Student: The target is the chaperone modulatory protein CbpM, from Gammaproteobacteria: MNESILSVSIEELCKSDDIDQTMVIEVVEFGIARPVEGNTIQDWKFDTSTVHWLKKAIRLNRQLEIDWVGVAMVIELLKQREALEYENHALQRQLARFLET

The starting binder is a nanobody, numbered sequentially along its chain: AVQLQASGGGFVQPGGSLRLSCAASGFPASEYNVGWFRQAPGKEREFVSAILKVGDWTYYADSVKGRFTISRDNSKNTVYLQMNSLRAEDTATYYCAAMRYVRGSLTKEEGYEYWGQGTQVTVSS

Predicted structure:
Amino acid sequence: MNESILSVSIEELCKSDDIDQTMVIEVVEFGIARPVEGNTIQDWKFDTSTVHWLKKAIRLNRQLEIDWVGVAMVIELLKQREALEYENHALQRQLARFLET
Amino acid sequence: AVQLQASGGGFVQPGGSLRLSCAASGFPASEYNVGWFRQAPGKEREFVSAILKVGDWTYYADSVKGRFTISRDNSKNTVYLQMNSLRAEDTATYYCAAMRYVRGSLTKEEGYEYWGQGTQVTVSS
């Protein structure tokens, strides 16, 4: 499994993206994101794909005032939709190659 | 009833160690984030350490990082604070507290819903 070798610390997230540390903790608390390393919360790091979902979750909570349970459900559904879209495209390519002959 | 009971305080020499316990009753400690706070005479209560219910992730005030270790034993429904390399400035009444979800700040007392009785830690110079 290929994992991103680039990661962003919780400190970098809070400085560069106007993100409150407490919101990062809440996102992890509700299972929306998981740190890739760090023994303590202060040392947490997140890979690039996780940062993408974390930022979307924070936006849903702050700008649309969706509670964290609702945010977690929306994020999970969006992830499932992306996975299904990927699978659909892969199957369509397989079908196209089968029909080529 | 939901209750927290802090224990394990006492008198210790500088450089010594103590282990505080925060025993929960009436609820599973695994469902709550638990924090330790302390208050020295004439001072405001201050944050010491916390442990999240998810992943047992920990957080430490700068003044105690590297010397104190927070841990949880769900089989005993208890959170521990191992205090090593104790100093005179660690003298205080220590309180444990719990909150179900982090609302506001992990390090501020306002978010914590349940509080234990304090246990006195005295580090004699």

Tutor: However plausible they seem, the structures and binding effects here are all computed, not measured.

Student: Does Y59H make the binder hold the target more tightly or more loosely?

Tutor: More loosely, by prediction. The binder's Tyr59, in CDR2, rests against the target's Gln21, Ile41 and Gln42. Histidine's smaller, more polar ring may cover that patch less well, but the mutant cannot be placed reliably, so its contacts are unknown.

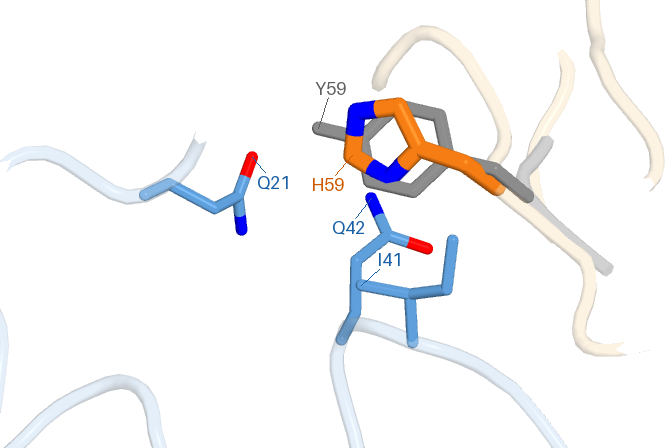
Y59H beside target Gln21, Ile41 and Gln42, with the old side chain gray, the new one orange and target residues blue. Dashes in these pictures mark polar contacts in a single prediction; only those that persist from model to model count as bonds in the text.

Student: Before I order Y59N, does it hurt binding?

Tutor: Yes, predicted binding suffers, and no dependable pose emerges. Asparagine can form hydrogen bonds, but probably lacks the reach and broad face that tyrosine offers the target's Ile41 and the nearby glutamines.

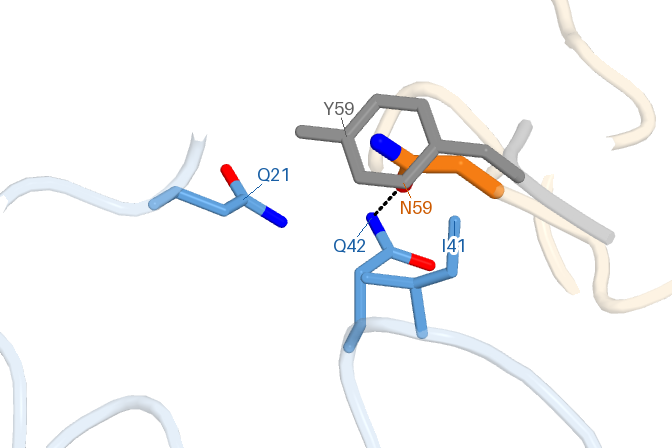
Y59N with target Gln21, Ile41 and Gln42.

Student: What does R103H do to complex formation?

Tutor: It is predicted to leave it about the same. Arginine and histidine at this CDR3 position both only graze the target's Glu26, suggesting that the positive charge contributes little. The starting design stays.

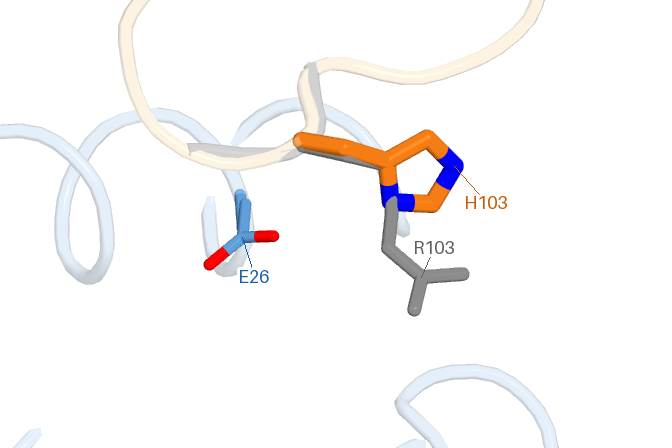
R103H near target Glu26.

Student: What would you expect N33Y+Y59L to do to binding strength?

Tutor: I'd expect it to weaken. The binder's Asn33, in CDR1, hydrogen-bonds to the target's Glu29. Tyrosine could crowd that spot, while leucine removes the ring at binder position 59. The mutant's placement is uncertain, and neither edit can be blamed alone.

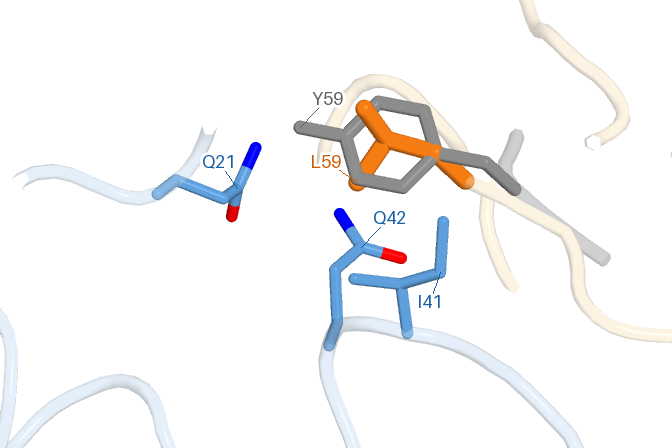
Y59L with target Gln21, Ile41 and Gln42.

Student: Would V54N+R103K hurt how the binder sticks?

Tutor: Yes, it's predicted to hurt. The binder's Val54, in CDR2, leans on the target's Glu29, and asparagine may pack less well there. Lysine keeps the charge at binder position 103, but without a trustworthy pose or separate mutants, the cause stays open.

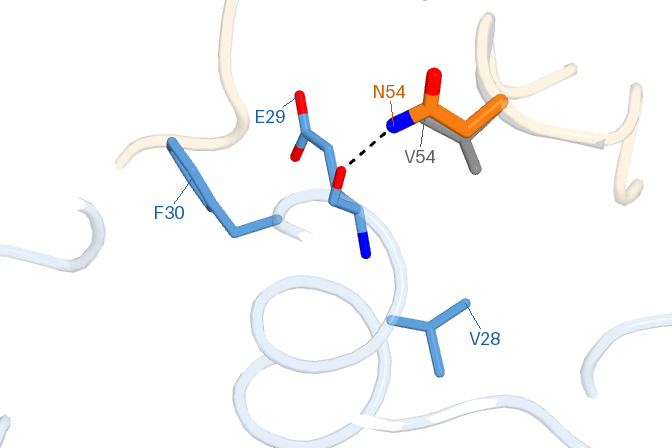
V54N with target Val28, Glu29 and Phe30.

Student: Is the V102T mutant a tighter or a looser binder?

Tutor: Tighter, as modelled, so it becomes the best design so far. The binder's Val102, in CDR3, touches the target's Ile25 and Glu29 and makes a backbone hydrogen bond to Glu29. Threonine keeps that bond and the Ile25 contact, while trading packing against Glu29 for a further hydrogen bond to it. The binder's Tyr101 also loses its Glu29 contact. Threonine is shaped like valine but has a hydroxyl suited to a carboxylate, which plausibly outweighs those losses.

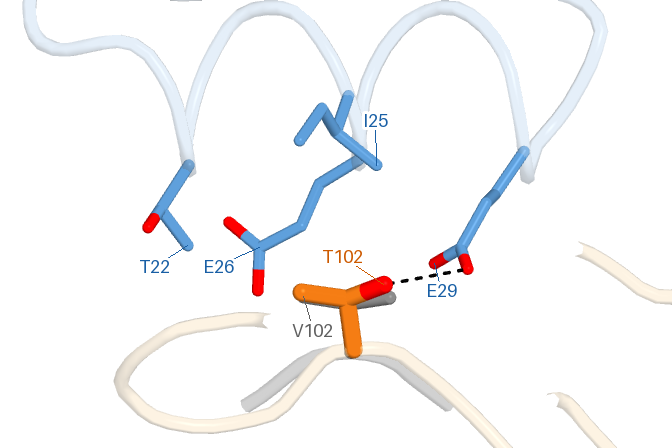
V102T with target Thr22, Ile25, Glu26 and Glu29.

Student: If I order T102H on that design, does binding suffer?

Tutor: Yes, severely, according to the prediction, and no clear pose remains. Histidine is probably too bulky to sit against the target's Ile25 while keeping threonine's hydrogen bonds to Glu29.

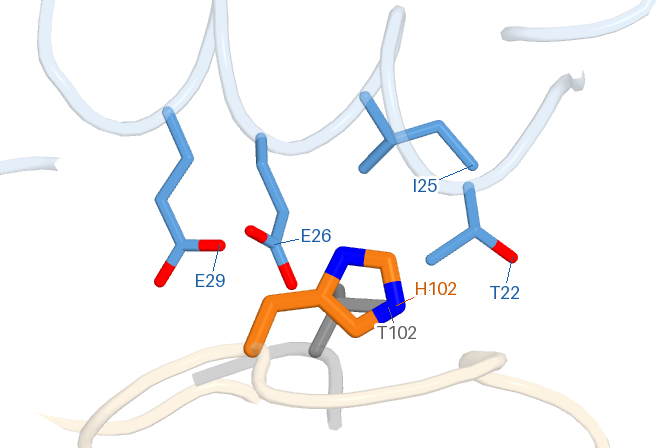
T102H with target Thr22, Ile25, Glu26 and Glu29.

Student: Predict the effect of Y59I on complex formation.

Tutor: It is predicted to be strongly disfavoured. In the best design so far, Tyr59 hydrogen-bonds to the target's Gln21 as well as lying against Gln21, Ile41 and Gln42. Isoleucine's contacts are unresolved, but it has neither ring nor hydroxyl, so hydrophobicity alone seems insufficient.

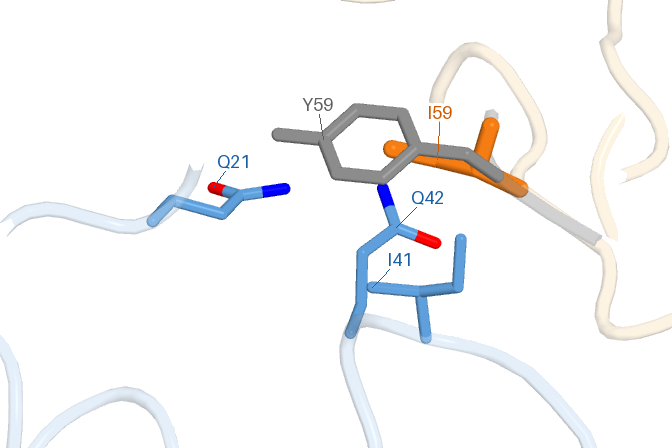
Y59I with target Gln21, Ile41 and Gln42.

Student: What should W57T do to the strength of binding, if anything?

Tutor: It is expected to weaken it greatly. The binder's Trp57, in CDR2, nestles against the target's Pro35, Ile41 and Trp44. The mutant has no reliable placement, and threonine is probably too small to cover this hydrophobic surface.

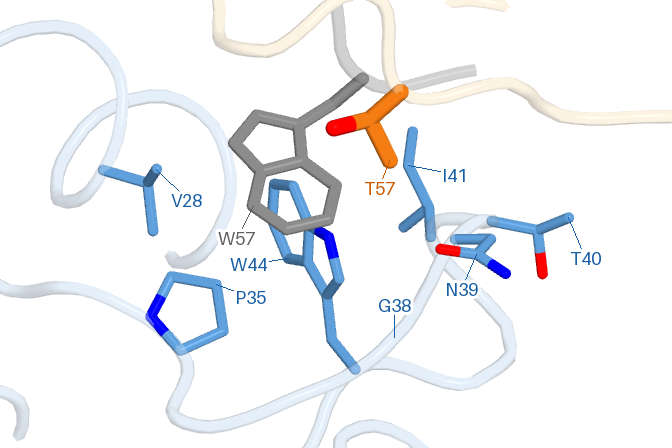
W57T with target residues including Pro35, Ile41 and Trp44.

Student: Would W57H+T102Y hurt the binder's grip?

Tutor: Yes, it's predicted to hurt badly, leaving the pose in doubt. Histidine offers less nonpolar surface to the patch around the target's Trp44, and tyrosine puts a large ring where threonine bonds to the target's Glu29. Either or both could be responsible.

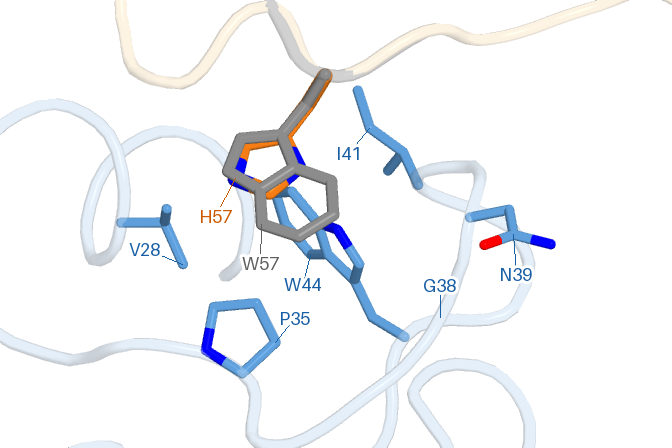
W57H, laid onto the earlier design's pose, with target residues including Pro35, Ile41 and Trp44.

Student: With Thr102 now in the binder, does Y59N bind more tightly or more loosely?

Tutor: Far more loosely than the best design so far, by prediction, again without a settled pose. The gain in CDR3 apparently cannot replace tyrosine's packing and its hydrogen bond to the target's Gln21.

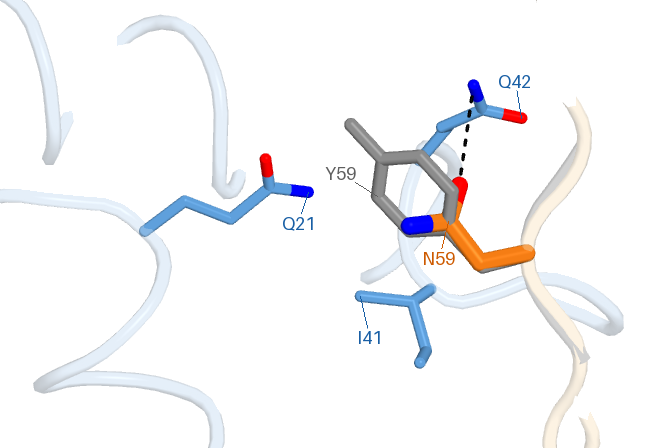
Y59N beside target Gln21, Ile41 and Gln42.

Student: Before V54D+G104R goes on the order sheet, does it harm binding?

Tutor: Yes, computed binding suffers greatly. Aspartate would bring a negative charge beside the target's Glu29. The binder's Gly104, in CDR3, makes a backbone hydrogen bond to the target's Thr22, which a bulky arginine might disturb. Both explanations are tentative, since the edits come together and the mutant's contacts are unknown.

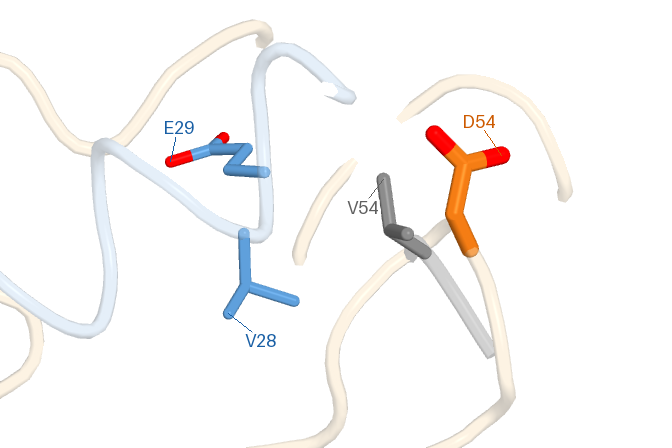
V54D with target Val28 and Glu29.

Student: How does L52I+T102I affect complex formation?

Tutor: It is predicted to be heavily disfavoured, with no convincing pose. The binder's Leu52, in CDR2, meets the target's Ile25 and Ile41, and isoleucine's different branching may fit less well. T102I removes the hydroxyl that suits the target's Glu29. Their shares of the loss cannot be separated.

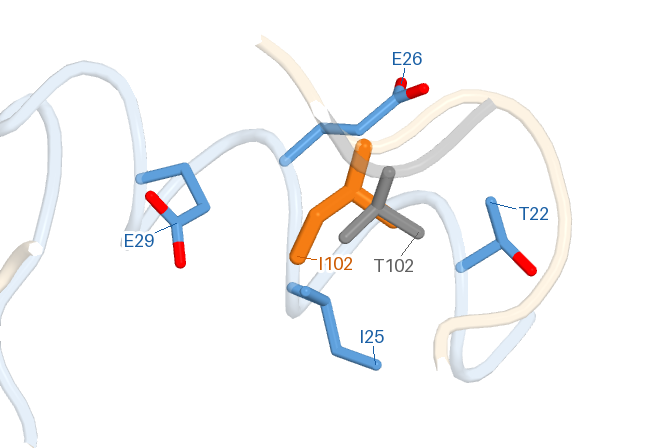
T102I with target Thr22, Ile25, Glu26 and Glu29.

Student: What do you expect from T58Y+Y101N?

Tutor: I expect much weaker binding. The binder's Thr58, in CDR2, pairs backbone to backbone with the target's Ile41, and its Tyr101, in CDR3, lies against the target's Phe30. Extra bulk might upset the pairing, and asparagine gives up the aromatic contact, but the modelled complex is too uncertain to say which matters.

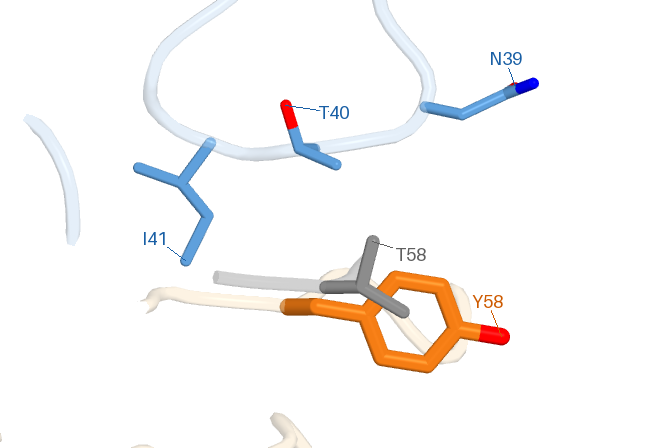
T58Y with target Asn39, Thr40 and Ile41.

Student: Would W57Y hurt how it sticks?

Tutor: No, it's actually predicted to help, and it joins V102T in the best design so far. Tyrosine keeps tryptophan's contacts with the target's Pro35, Ile41 and Trp44 and adds Val28 and Asn39. Next door, the binder's Thr58 gains a backbone pairing with the target's Asn39 and a hydrogen bond to Thr40, although the binder's Leu106 leaves the target's Ile25. Perhaps tyrosine is large enough to cover the patch, yet slim enough to let CDR2 settle closer.

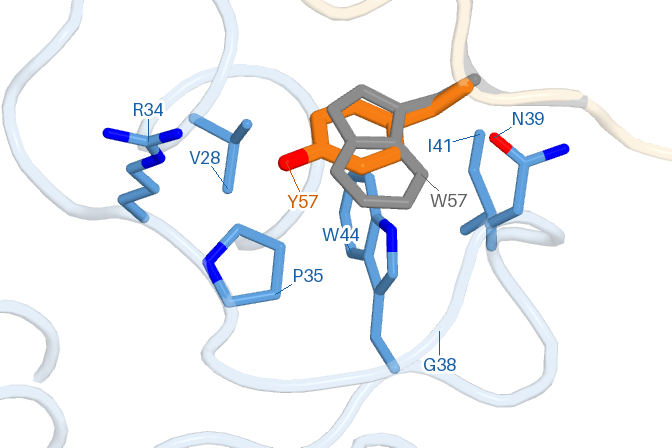
W57Y with target residues including Val28, Pro35, Asn39, Ile41 and Trp44.

Student: Does E31D+T107L tighten or loosen that design's hold?

Tutor: Neither; it is predicted to bind about as well, and the edits are not kept. Binder positions 31, in CDR1, and 107, in CDR3, make no lasting contact with the target before or after.

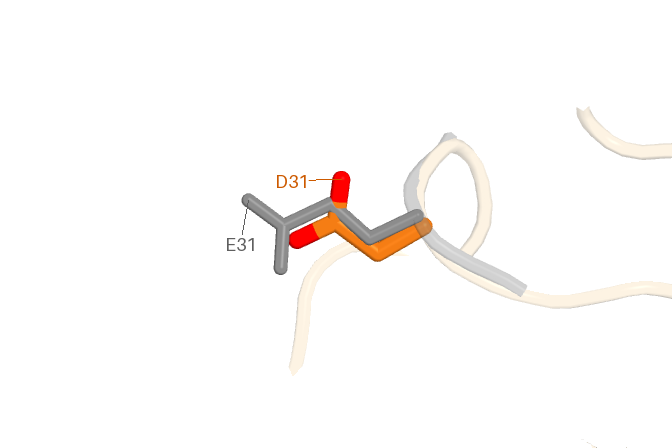
E31D, with no target residue close enough to draw.

Student: Would ordering R100K cost me any binding?

Tutor: No, it's essentially neutral in the prediction. Neither arginine nor lysine at this CDR3 position engages the target consistently, and the charge is unchanged. The binder keeps Arg100.

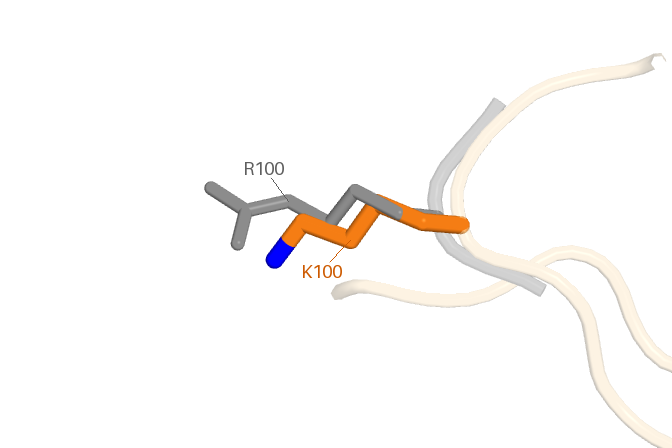
R100K, with no target residue near enough to show.

Student: What is the outlook for complex formation with Y59W+R103K?

Tutor: It is predicted to be disfavoured. The binder's Trp59 still covers the target's Gln21, Ile41 and Gln42, but tyrosine's hydrogen bond to Gln21 is gone, as is the bond from the binder's Thr58 to the target's Thr40. Lysine also loses arginine's faint touch on the target's Glu26. The lost bonds make Y59W the likelier cause, though it is not tried alone.

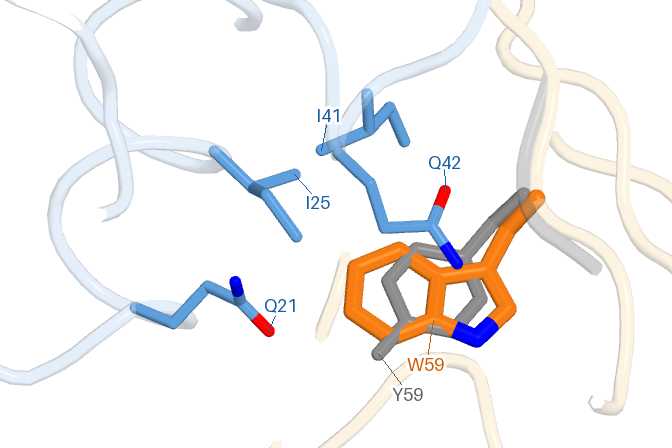
Y59W with target Gln21, Ile25, Ile41 and Gln42.

Student: What might D56G+S105K do to binding strength?

Tutor: It is expected to strengthen it, so both edits are kept. In the binder's CDR2, Gly56 only brushes the target's Asn39, as aspartate does. In CDR3, Lys105 loses serine's slight contact with the target's Thr22. Elsewhere, the binder's Tyr101 and Thr102 regain packing against the target's Glu29, while Thr102 leaves the target's Ile25 and the binder's Gly104 loses its bond to Thr22. The loops may be resettling, but these contacts don't clearly explain the gain or single out either edit.

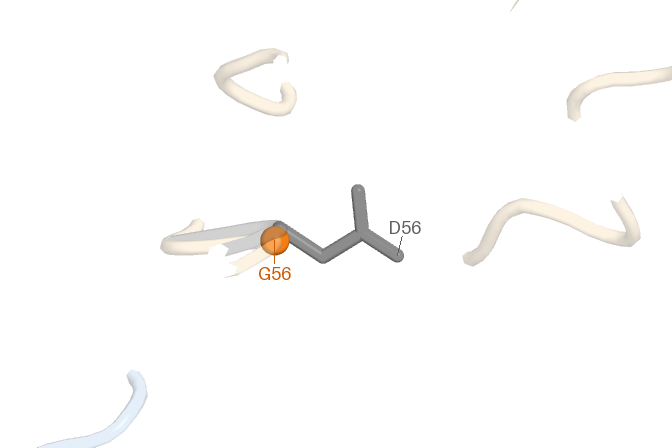
D56G, with no target residue close enough to draw.

Student: Which design comes out best overall?

Tutor: The one carrying D56G+W57Y+V102T+S105K, which has a confidently modelled interface and is predicted to bind far better than the start: AVQLQASGGGFVQPGGSLRLSCAASGFPASEYNVGWFRQAPGKEREFVSAILKVGGYTYYADSVKGRFTISRDNSKNTVYLQMNSLRAEDTATYYCAAMRYTRGKLTKEEGYEYWGQGTQVTVSS

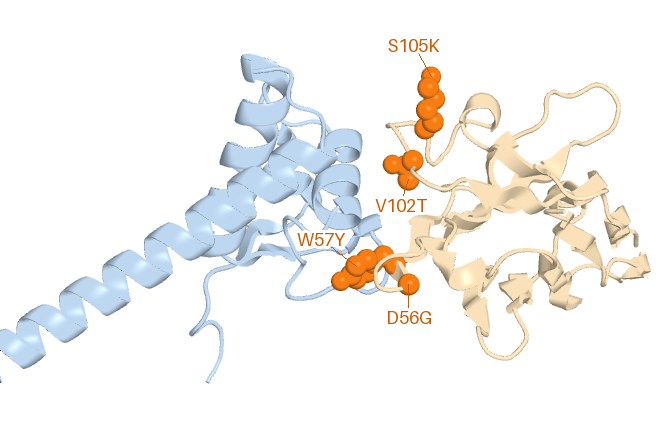
The whole final complex, with the target pale blue, the binder pale orange and side chains that differ from the start as orange spheres.

Student: So what does this target want from a binder?

Tutor: The predictions favour a CDR2 that runs along the target's Asn39 to Gln42, with the binder's Thr58 pairing through its backbone and a tyrosine on either side. Tyr57 covers the target's Val28, Pro35, Asn39 and Trp44, and does better than tryptophan. Tyr59 combines packing with a hydrogen bond to the target's Gln21, and every mutant replacing it fares worse. From the binder's framework, Tyr60 contacts the target's Thr40 and Gln42, and Lys65 forms a salt bridge with the target's Asp43, though neither position is varied.

The other focus is the target's Glu29, where the predictions favour a compact hydrogen-bond donor, threonine, at binder position 102. The binder's Asn33, Val54 and Tyr101 also surround that glutamate, while its Leu52 meets the target's Ile41 and Trp44. These seem worth keeping, although the evidence comes only from paired edits. Binder positions 31, 100, 103 and 107 tolerate some change, and Gly56 with Lys105 is favoured as a pair.

In the binder, the predictions argue against replacing Tyr59, putting a small side chain at 57 or a bulky ring at 102, and, less certainly, placing a negative charge beside the target's Glu29.